# Nanobody mutations against a Porphyromonas stress-response A/B barrel domain-containing protein

Target sequence: MIRHIVMFKLKEELSERDLTDIISRAKTELEALVPKIDVLRDLKVYTNVNPKEEYHFSLIADLDKFEDVEVYALHPDHMAIVTGLIKPNLAKRACVDIVV

Starting nanobody, numbered sequentially along the chain: QVQLVETGGGLVQPGGSLRLSCTASGFTISLDIMTWYRQAPGKQRELVAVIGKSGGLTNYTDSVRGRFTISRDNTKNMVYLQMNSLKPEDTAVYYCNVFEEDSWGQGTQVTVSS

Backbone model:
């Protein structure tokens, strides 16, 4: 099983209100992908509680195999969230894919 | 320095074809999902096409599906957009980019004029 872990830093010009709203919407929309994307076993979004770190939130997704990460990434429902919500507000992204 | 350079734009009549190229330098694209975006005057930048790391998976916005083909050559560090059956509404500056990252080139102008 592959665990896909992504950390997001949103743009610095965003207000605290905007940050909270964007993260809440990201959590709702991304977690709703699980029933829509066959290769996606689970997806959870978490807010970073460590004020010393620059990343604001993360997602953790579970898939059967590494090749499934691309299938998830290019899925139309995922692309709509990326283009409509994430990428317009994104400053920095980091990702690891691990075997679990 | 990380750079993406788009070429191949130009003026073409409706129904014509163009092939856009994107050359990456400062990094290797073989580990990245690559995209083409476009921005028409007065409009927001919109996704046109996306291609997976190996080139086996692609997707397109509905308005270009069946007319445009995204491809890649990882050995040359390049991404392409073959644009066929061009329409006036395809007029825009076209950009390549790494999917889910903010790394933009200058773009290449495509003008479709009757």

All structures are computed, and each gain, loss or tie in binding is a prediction rather than a measurement.

## Gly52 to Arg

Changing the nanobody's Gly52 to Arg, in CDR2, is predicted to be strongly deleterious. The glycine only grazes target Glu70 and Leu74, and the mutant has no reliable bound pose. Arginine could in principle pair with the glutamate, but probably lacks room here.

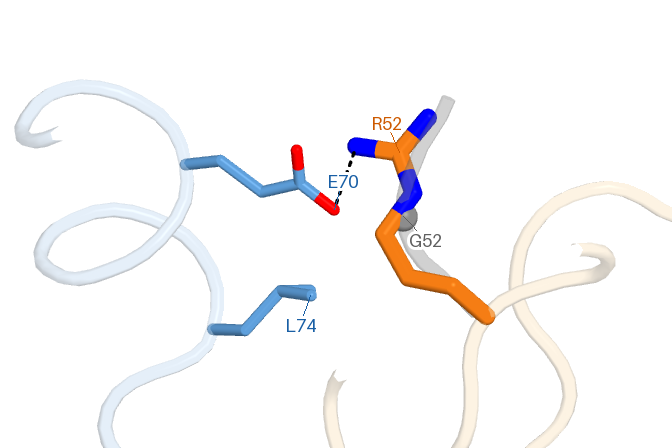
Gly52 to Arg beside target Glu70 and Leu74, with the old residue gray, the new one orange and the target blue. The close-ups each come from a single predicted structure, whose polar contacts are dashed; the description keeps to bonds found in a majority of the models.

## Lys53 to Asn, Asp102 to Ser

Mutating Lys53 to Asn in CDR2 and Asp102 to Ser in CDR3 is predicted to be neutral. Asn53 keeps the backbone hydrogen bond to target Glu70 but loses the lysine's packing. Ser102 trades a glancing contact with target Lys87 for packing on Leu90 and a hydrogen bond to the Ala91 backbone. Losses and gains may cancel, and the parent sequence stays.

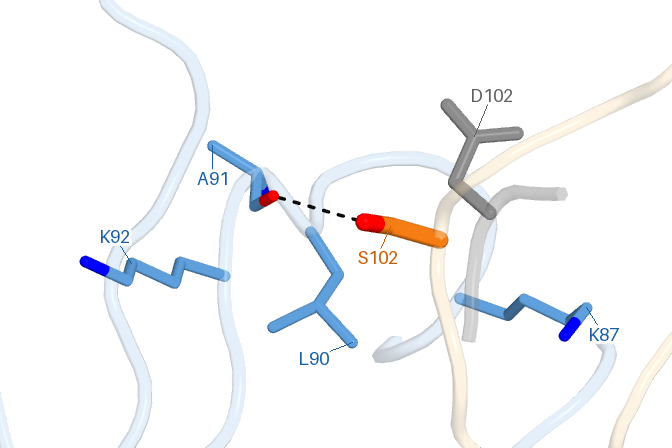
Asp102 to Ser, with target Lys87, Leu90, Ala91 and Lys92.

## Ser54 to Thr

With Ser54 to Thr in CDR2, computed binding is essentially unchanged, and the mutation is not kept. Serine just brushes target Glu70 and threonine makes no lasting contact, so little seems to be at stake.

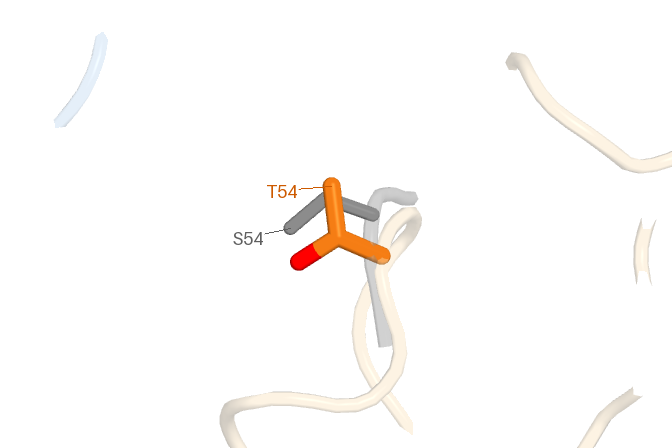
Ser54 to Thr, with no target residue near enough to draw.

## Glu100 to Tyr

Glu100 to Tyr, in CDR3, increases predicted affinity greatly and gives a new parent sequence. Glutamate packs against target Arg93 and forms a salt bridge with it. Tyrosine gives up that charge pair but keeps the packing and also reaches target His78 and Val82, suggesting that a broad ring fills this site better. Elsewhere, framework Tyr37 gains a hydrogen bond to target Thr83, and the nanobody's Asn97 gains one to target Lys87.

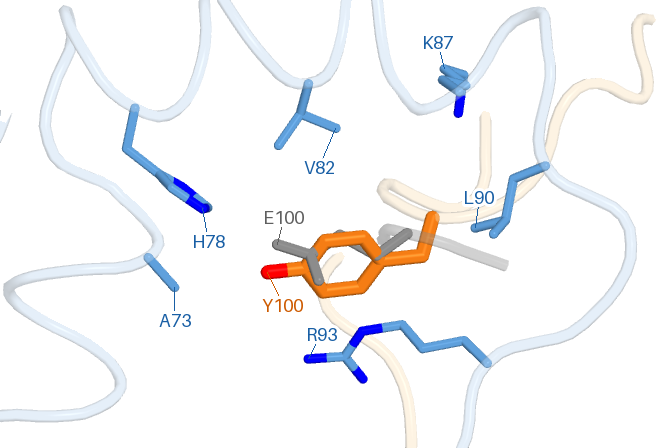
Glu100 to Tyr among target Ala73, His78, Val82, Lys87, Leu90 and Arg93.

## Tyr100 to Asp

The Tyr100 to Asp mutant is predicted to bind far worse than the parent sequence. The salt bridge to target Arg93 returns, but the contacts with His78 and Val82 disappear, as does Tyr37's hydrogen bond to target Thr83. Charge pairing appears to be a poor substitute for the ring.

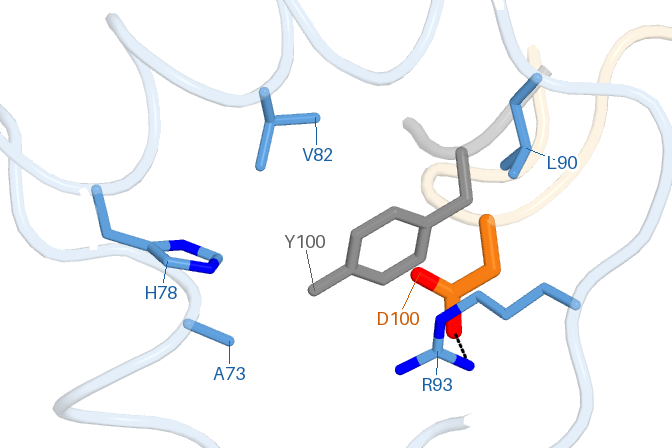
Tyr100 to Asp, with target His78, Val82 and Arg93.

## Thr58 to Ala, Tyr100 to Asp

Combining Thr58 to Ala in CDR2 with Tyr100 to Asp is inferior by the score. Either residue at 58 only skims target Leu74, while Asp100 again holds Arg93 but misses His78 and Val82. The drop is smaller than with Asp100 alone, which the contacts do not explain.

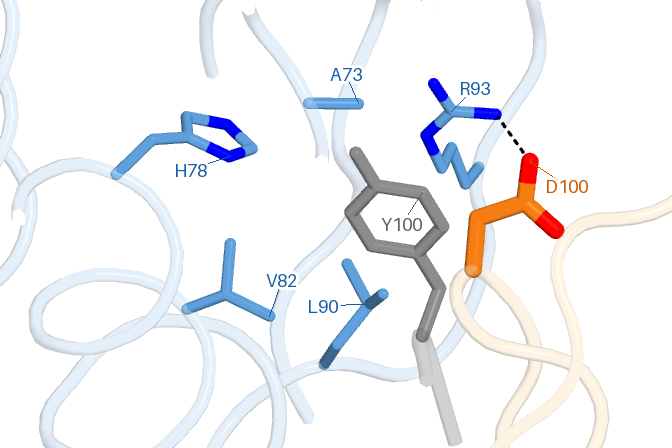
Tyr100 to Asp near target Ala73, His78, Val82, Leu90 and Arg93.

## Gly52 to Leu, Phe99 to Trp, Glu101 to Asp

When Gly52 to Leu joins the CDR3 mutations Phe99 to Trp and Glu101 to Asp, computed binding goes down sharply. No dependable pose emerges. In the parent sequence, Phe99 rests against target His78, Met79 and Val82, and the backbones of 99 and 101 hydrogen-bond to target Lys87. Extra bulk at 52 or 99 could be responsible, but the mutations cannot be separated.

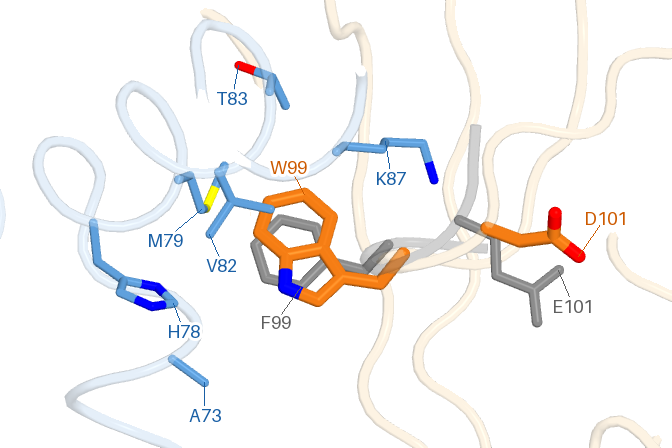
Phe99 to Trp and Glu101 to Asp, with target His78, Met79, Val82 and Lys87.

## Tyr100 to Asp, Asp102 to Asn

Pairing Tyr100 to Asp with Asp102 to Asn decreases predicted affinity. Asp100 once more lacks the ring's wider packing. Asp102, which in this parent sequence forms a salt bridge with target Lys11 and leans on Lys87, gives way to an amide bonded to the target's Leu90 backbone. That does not appear to make up for losing tyrosine.

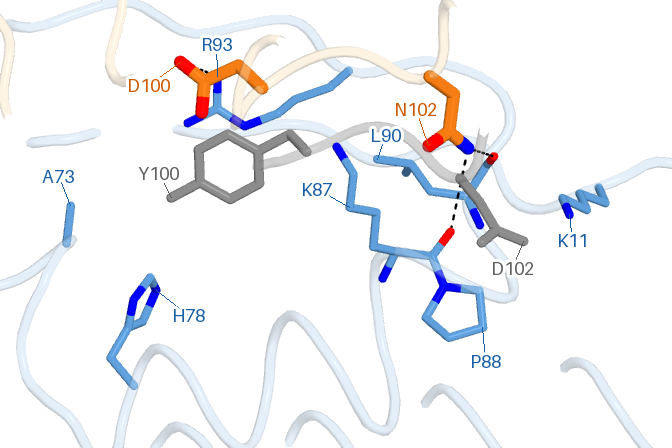
Tyr100 to Asp and Asp102 to Asn, with target Lys11, His78, Lys87, Leu90 and Arg93.

## Tyr100 to Ile

Tyr100 to Ile is predicted to be deleterious. Isoleucine retains packing on target Arg93 but not on His78 or Val82. Hydrophobicity alone seems insufficient without tyrosine's reach, and Tyr100 stays.

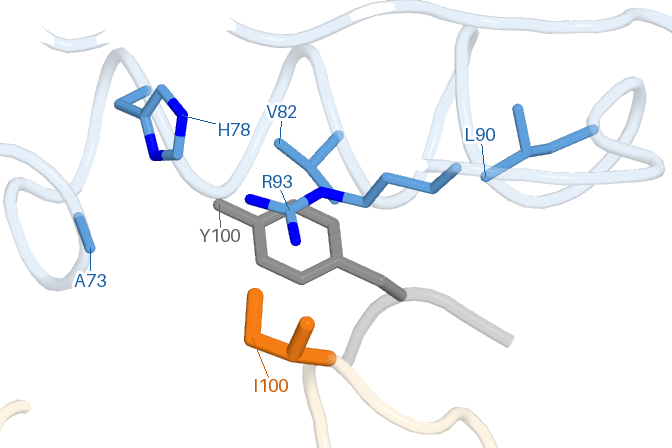
Tyr100 to Ile, with target His78, Val82 and Arg93.

## Leu31 to Phe, Gly52 to Ser

The mutant carrying Leu31 to Phe in CDR1 and Gly52 to Ser is superior by the score and becomes the parent sequence. Neither residue at 31 contacts the target consistently, and Ser52 grazes target Glu70 and Leu74 as glycine does. The contacts do not account for the gain, though a small side chain evidently fits at 52.

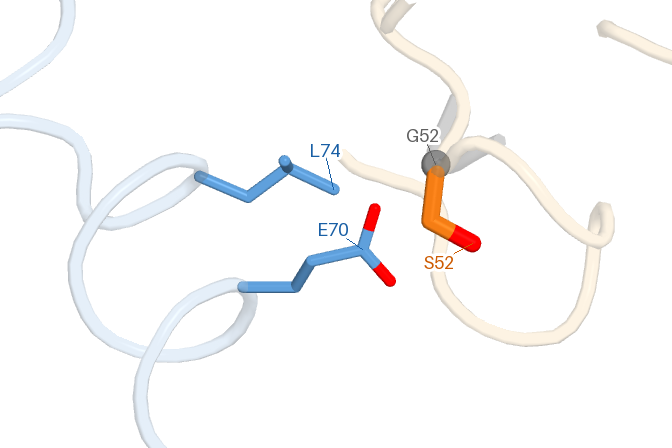
Gly52 to Ser beside target Glu70 and Leu74.

## Ile33 to Arg, Val50 to Tyr, Glu101 to Trp

Together, Ile33 to Arg in CDR1, Val50 to Tyr in CDR2 and Glu101 to Trp are predicted to be highly deleterious. The model finds no convincing complex. Ile33 and Val50 normally cover target Leu74, with Val50 also meeting Met79, while Glu101 bonds to target Lys87 through its backbone. Charge and bulk may disrupt the close nonpolar fit, although no single mutation can be blamed.

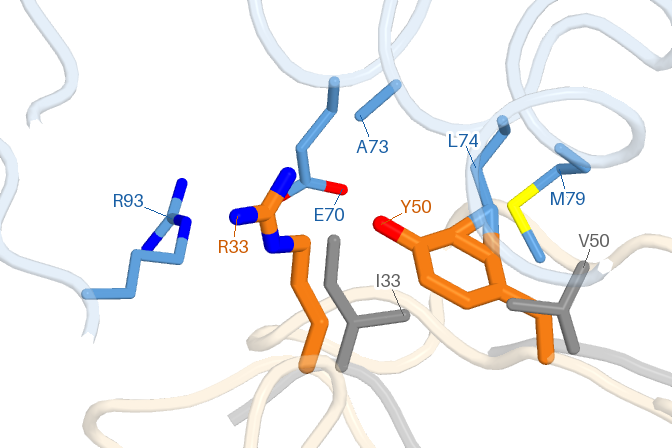
Val50 to Tyr and Ile33 to Arg, with target Glu70, Leu74 and Met79.

## Lys53 to Arg, Phe99 to Leu, Asp102 to Asn

With Lys53 to Arg, Phe99 to Leu and Asp102 to Asn, computed binding goes up, and all three enter the parent sequence. Arg53 adds packing and a salt bridge to the existing backbone hydrogen bond with target Glu70. Leu99 keeps target Met79, Val82 and the backbone bond to Lys87, though both it and Tyr100 are now out of contact with His78. Asn102 still packs on target Lys87 but loses the Lys11 salt bridge. The new charge pair is a plausible source of the gain, but is not tested alone.

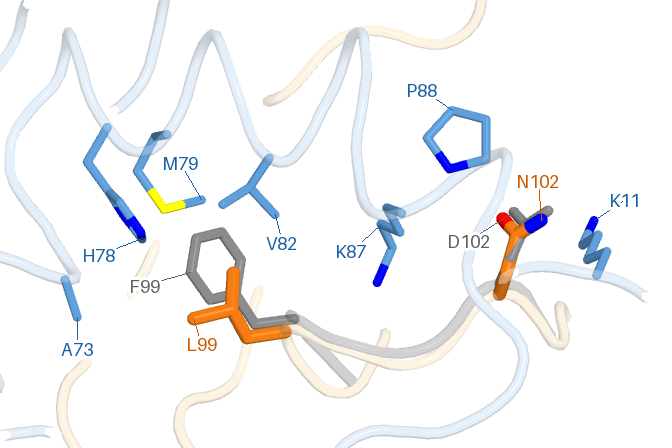
Phe99 to Leu and Asp102 to Asn, with target Lys11, His78, Met79, Val82 and Lys87.

## Leu57 to Ile, Leu99 to Gln, Asn102 to Leu

Predicted affinity decreases steeply with Leu57 to Ile in CDR2, Leu99 to Gln and Asn102 to Leu. Residue 57 keeps target Val71 but shifts from Glu70 to Leu74. Polar Gln99 loses the packing on target Met79 and Val82, and residue 102 leaves Lys87 for Leu90 and Ala91. The hydrogen bonds from Tyr37 and Asn97 to the target also vanish. Weakening both the nonpolar core and the grip on Lys87 probably explains the fall.

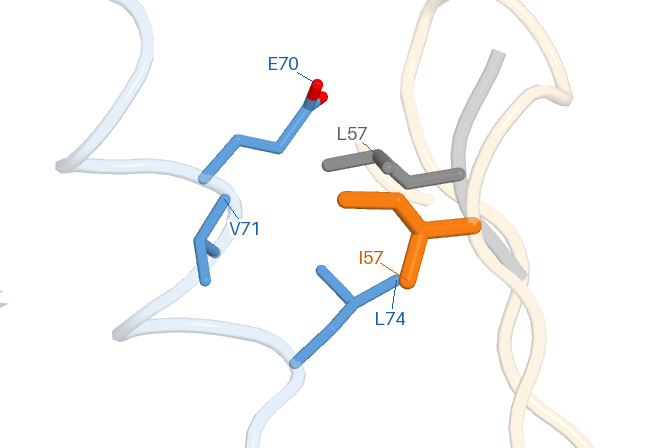
Leu57 to Ile, with target Glu70, Val71 and Leu74.

## Val50 to Ala, Leu57 to Pro, Tyr100 to Leu

A mutant with Val50 to Ala, Leu57 to Pro and Tyr100 to Leu is predicted to bind worse. Ala50 scarcely reaches target Leu74 and Met79, which valine covers, and Leu100 keeps Arg93 but exchanges Val82 for Leu90. Pro57 adds target Leu74 to its contacts and the nanobody's Ser54 gains hydrogen bonds to target Glu70, apparently without offsetting the lost packing.

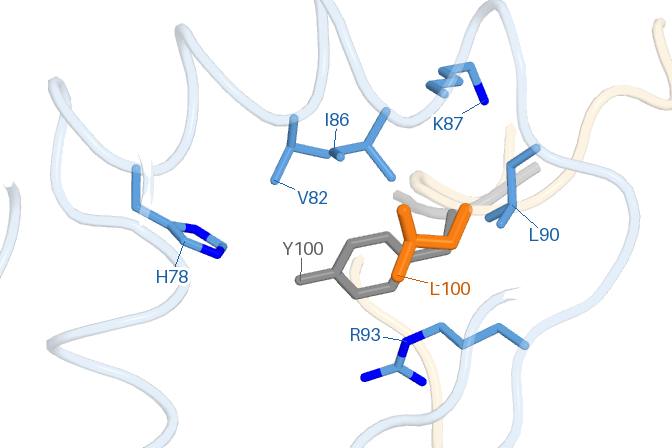
Tyr100 to Leu, with target His78, Val82, Leu90 and Arg93.

## Ser52 to Lys, Leu99 to Lys, Asn102 to Ala

Ser52 to Lys, Leu99 to Lys and Asn102 to Ala yield a mutant that is far inferior by the score. Its pose is too uncertain to assign contacts. A long side chain at 52 or a charge facing target Met79 and Val82 could each be costly, and alanine offers less surface to target Lys87.

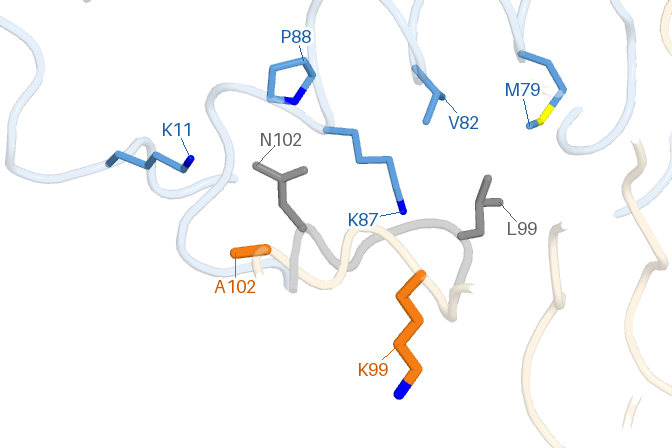
Leu99 to Lys and Asn102 to Ala, laid onto the parent sequence's pose, with target Met79, Val82 and Lys87.

## Thr35 to Gly, Asn102 to Asp

Computed binding goes down with Thr35 to Gly in CDR1 and Asn102 to Asp, so neither is kept. Glycine loses threonine's light contact with target Met79, while Asp102 keeps Lys87 and restores the Lys11 salt bridge. Meanwhile, Tyr37 loses its hydrogen bond to target Thr83, and the nanobody's Arg53 comes near the like-charged target Arg93. These indirect changes may outweigh the salt bridge.

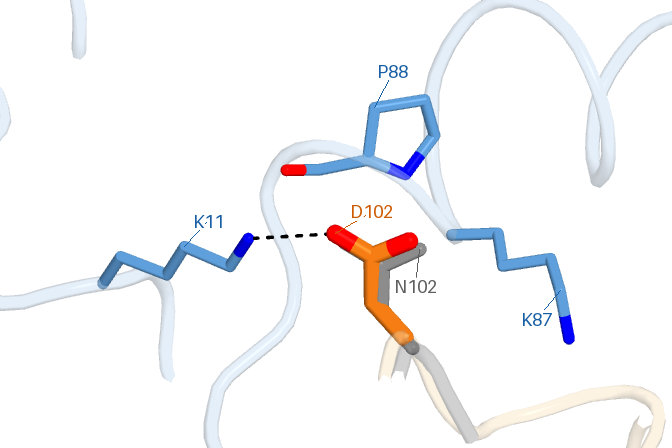
Asn102 to Asp, with target Lys11, Lys87 and Pro88.

## The resulting design

The best design carries Leu31 to Phe, Gly52 to Ser, Lys53 to Arg, Phe99 to Leu, Glu100 to Tyr and Asp102 to Asn. It has a confidently modelled interface and is predicted to bind far better than the starting nanobody.

Final sequence: QVQLVETGGGLVQPGGSLRLSCTASGFTISFDIMTWYRQAPGKQRELVAVISRSGGLTNYTDSVRGRFTISRDNTKNMVYLQMNSLKPEDTAVYYCNVLYENSWGQGTQVTVSS

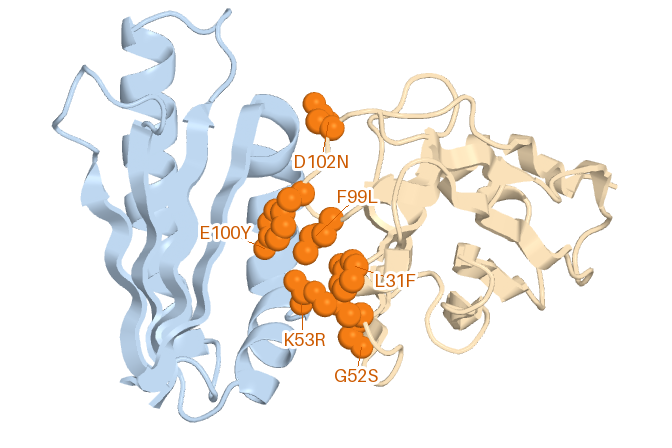
The final complex, with the target pale blue, the nanobody pale orange and the side chains that differ from the start as orange spheres.

## What the predictions favor

The predictions favor covering the target's helical Leu74, Met79 and Val82 with nonpolar side chains, supplied here by Ile33, Leu47, Val50 and Leu or Phe at 99. The clearest single preference is tyrosine at 100, spanning target Val82 and Arg93.

Polar contacts surround this core. Arg53 pairs with target Glu70, beside Leu57 on Glu70 and Val71. Asn59 bonds to the target's Leu74 backbone, and Tyr37 to its Thr83. Target Lys87 is held by Asn97, the CDR3 backbone at 98, 99 and 101, and packing from Tyr37, Asn102 and Trp104.

The predictions argue for keeping position 52 small and avoiding acidic or aliphatic replacements for Tyr100. Less firmly, because these mutations come in groups, they disfavor polar or oversized residues at 99, arginine at 33, and much larger or smaller residues at 50. A salt bridge to target Arg93 or Lys11 does not appear worth a loss of packing or hydrogen bonds.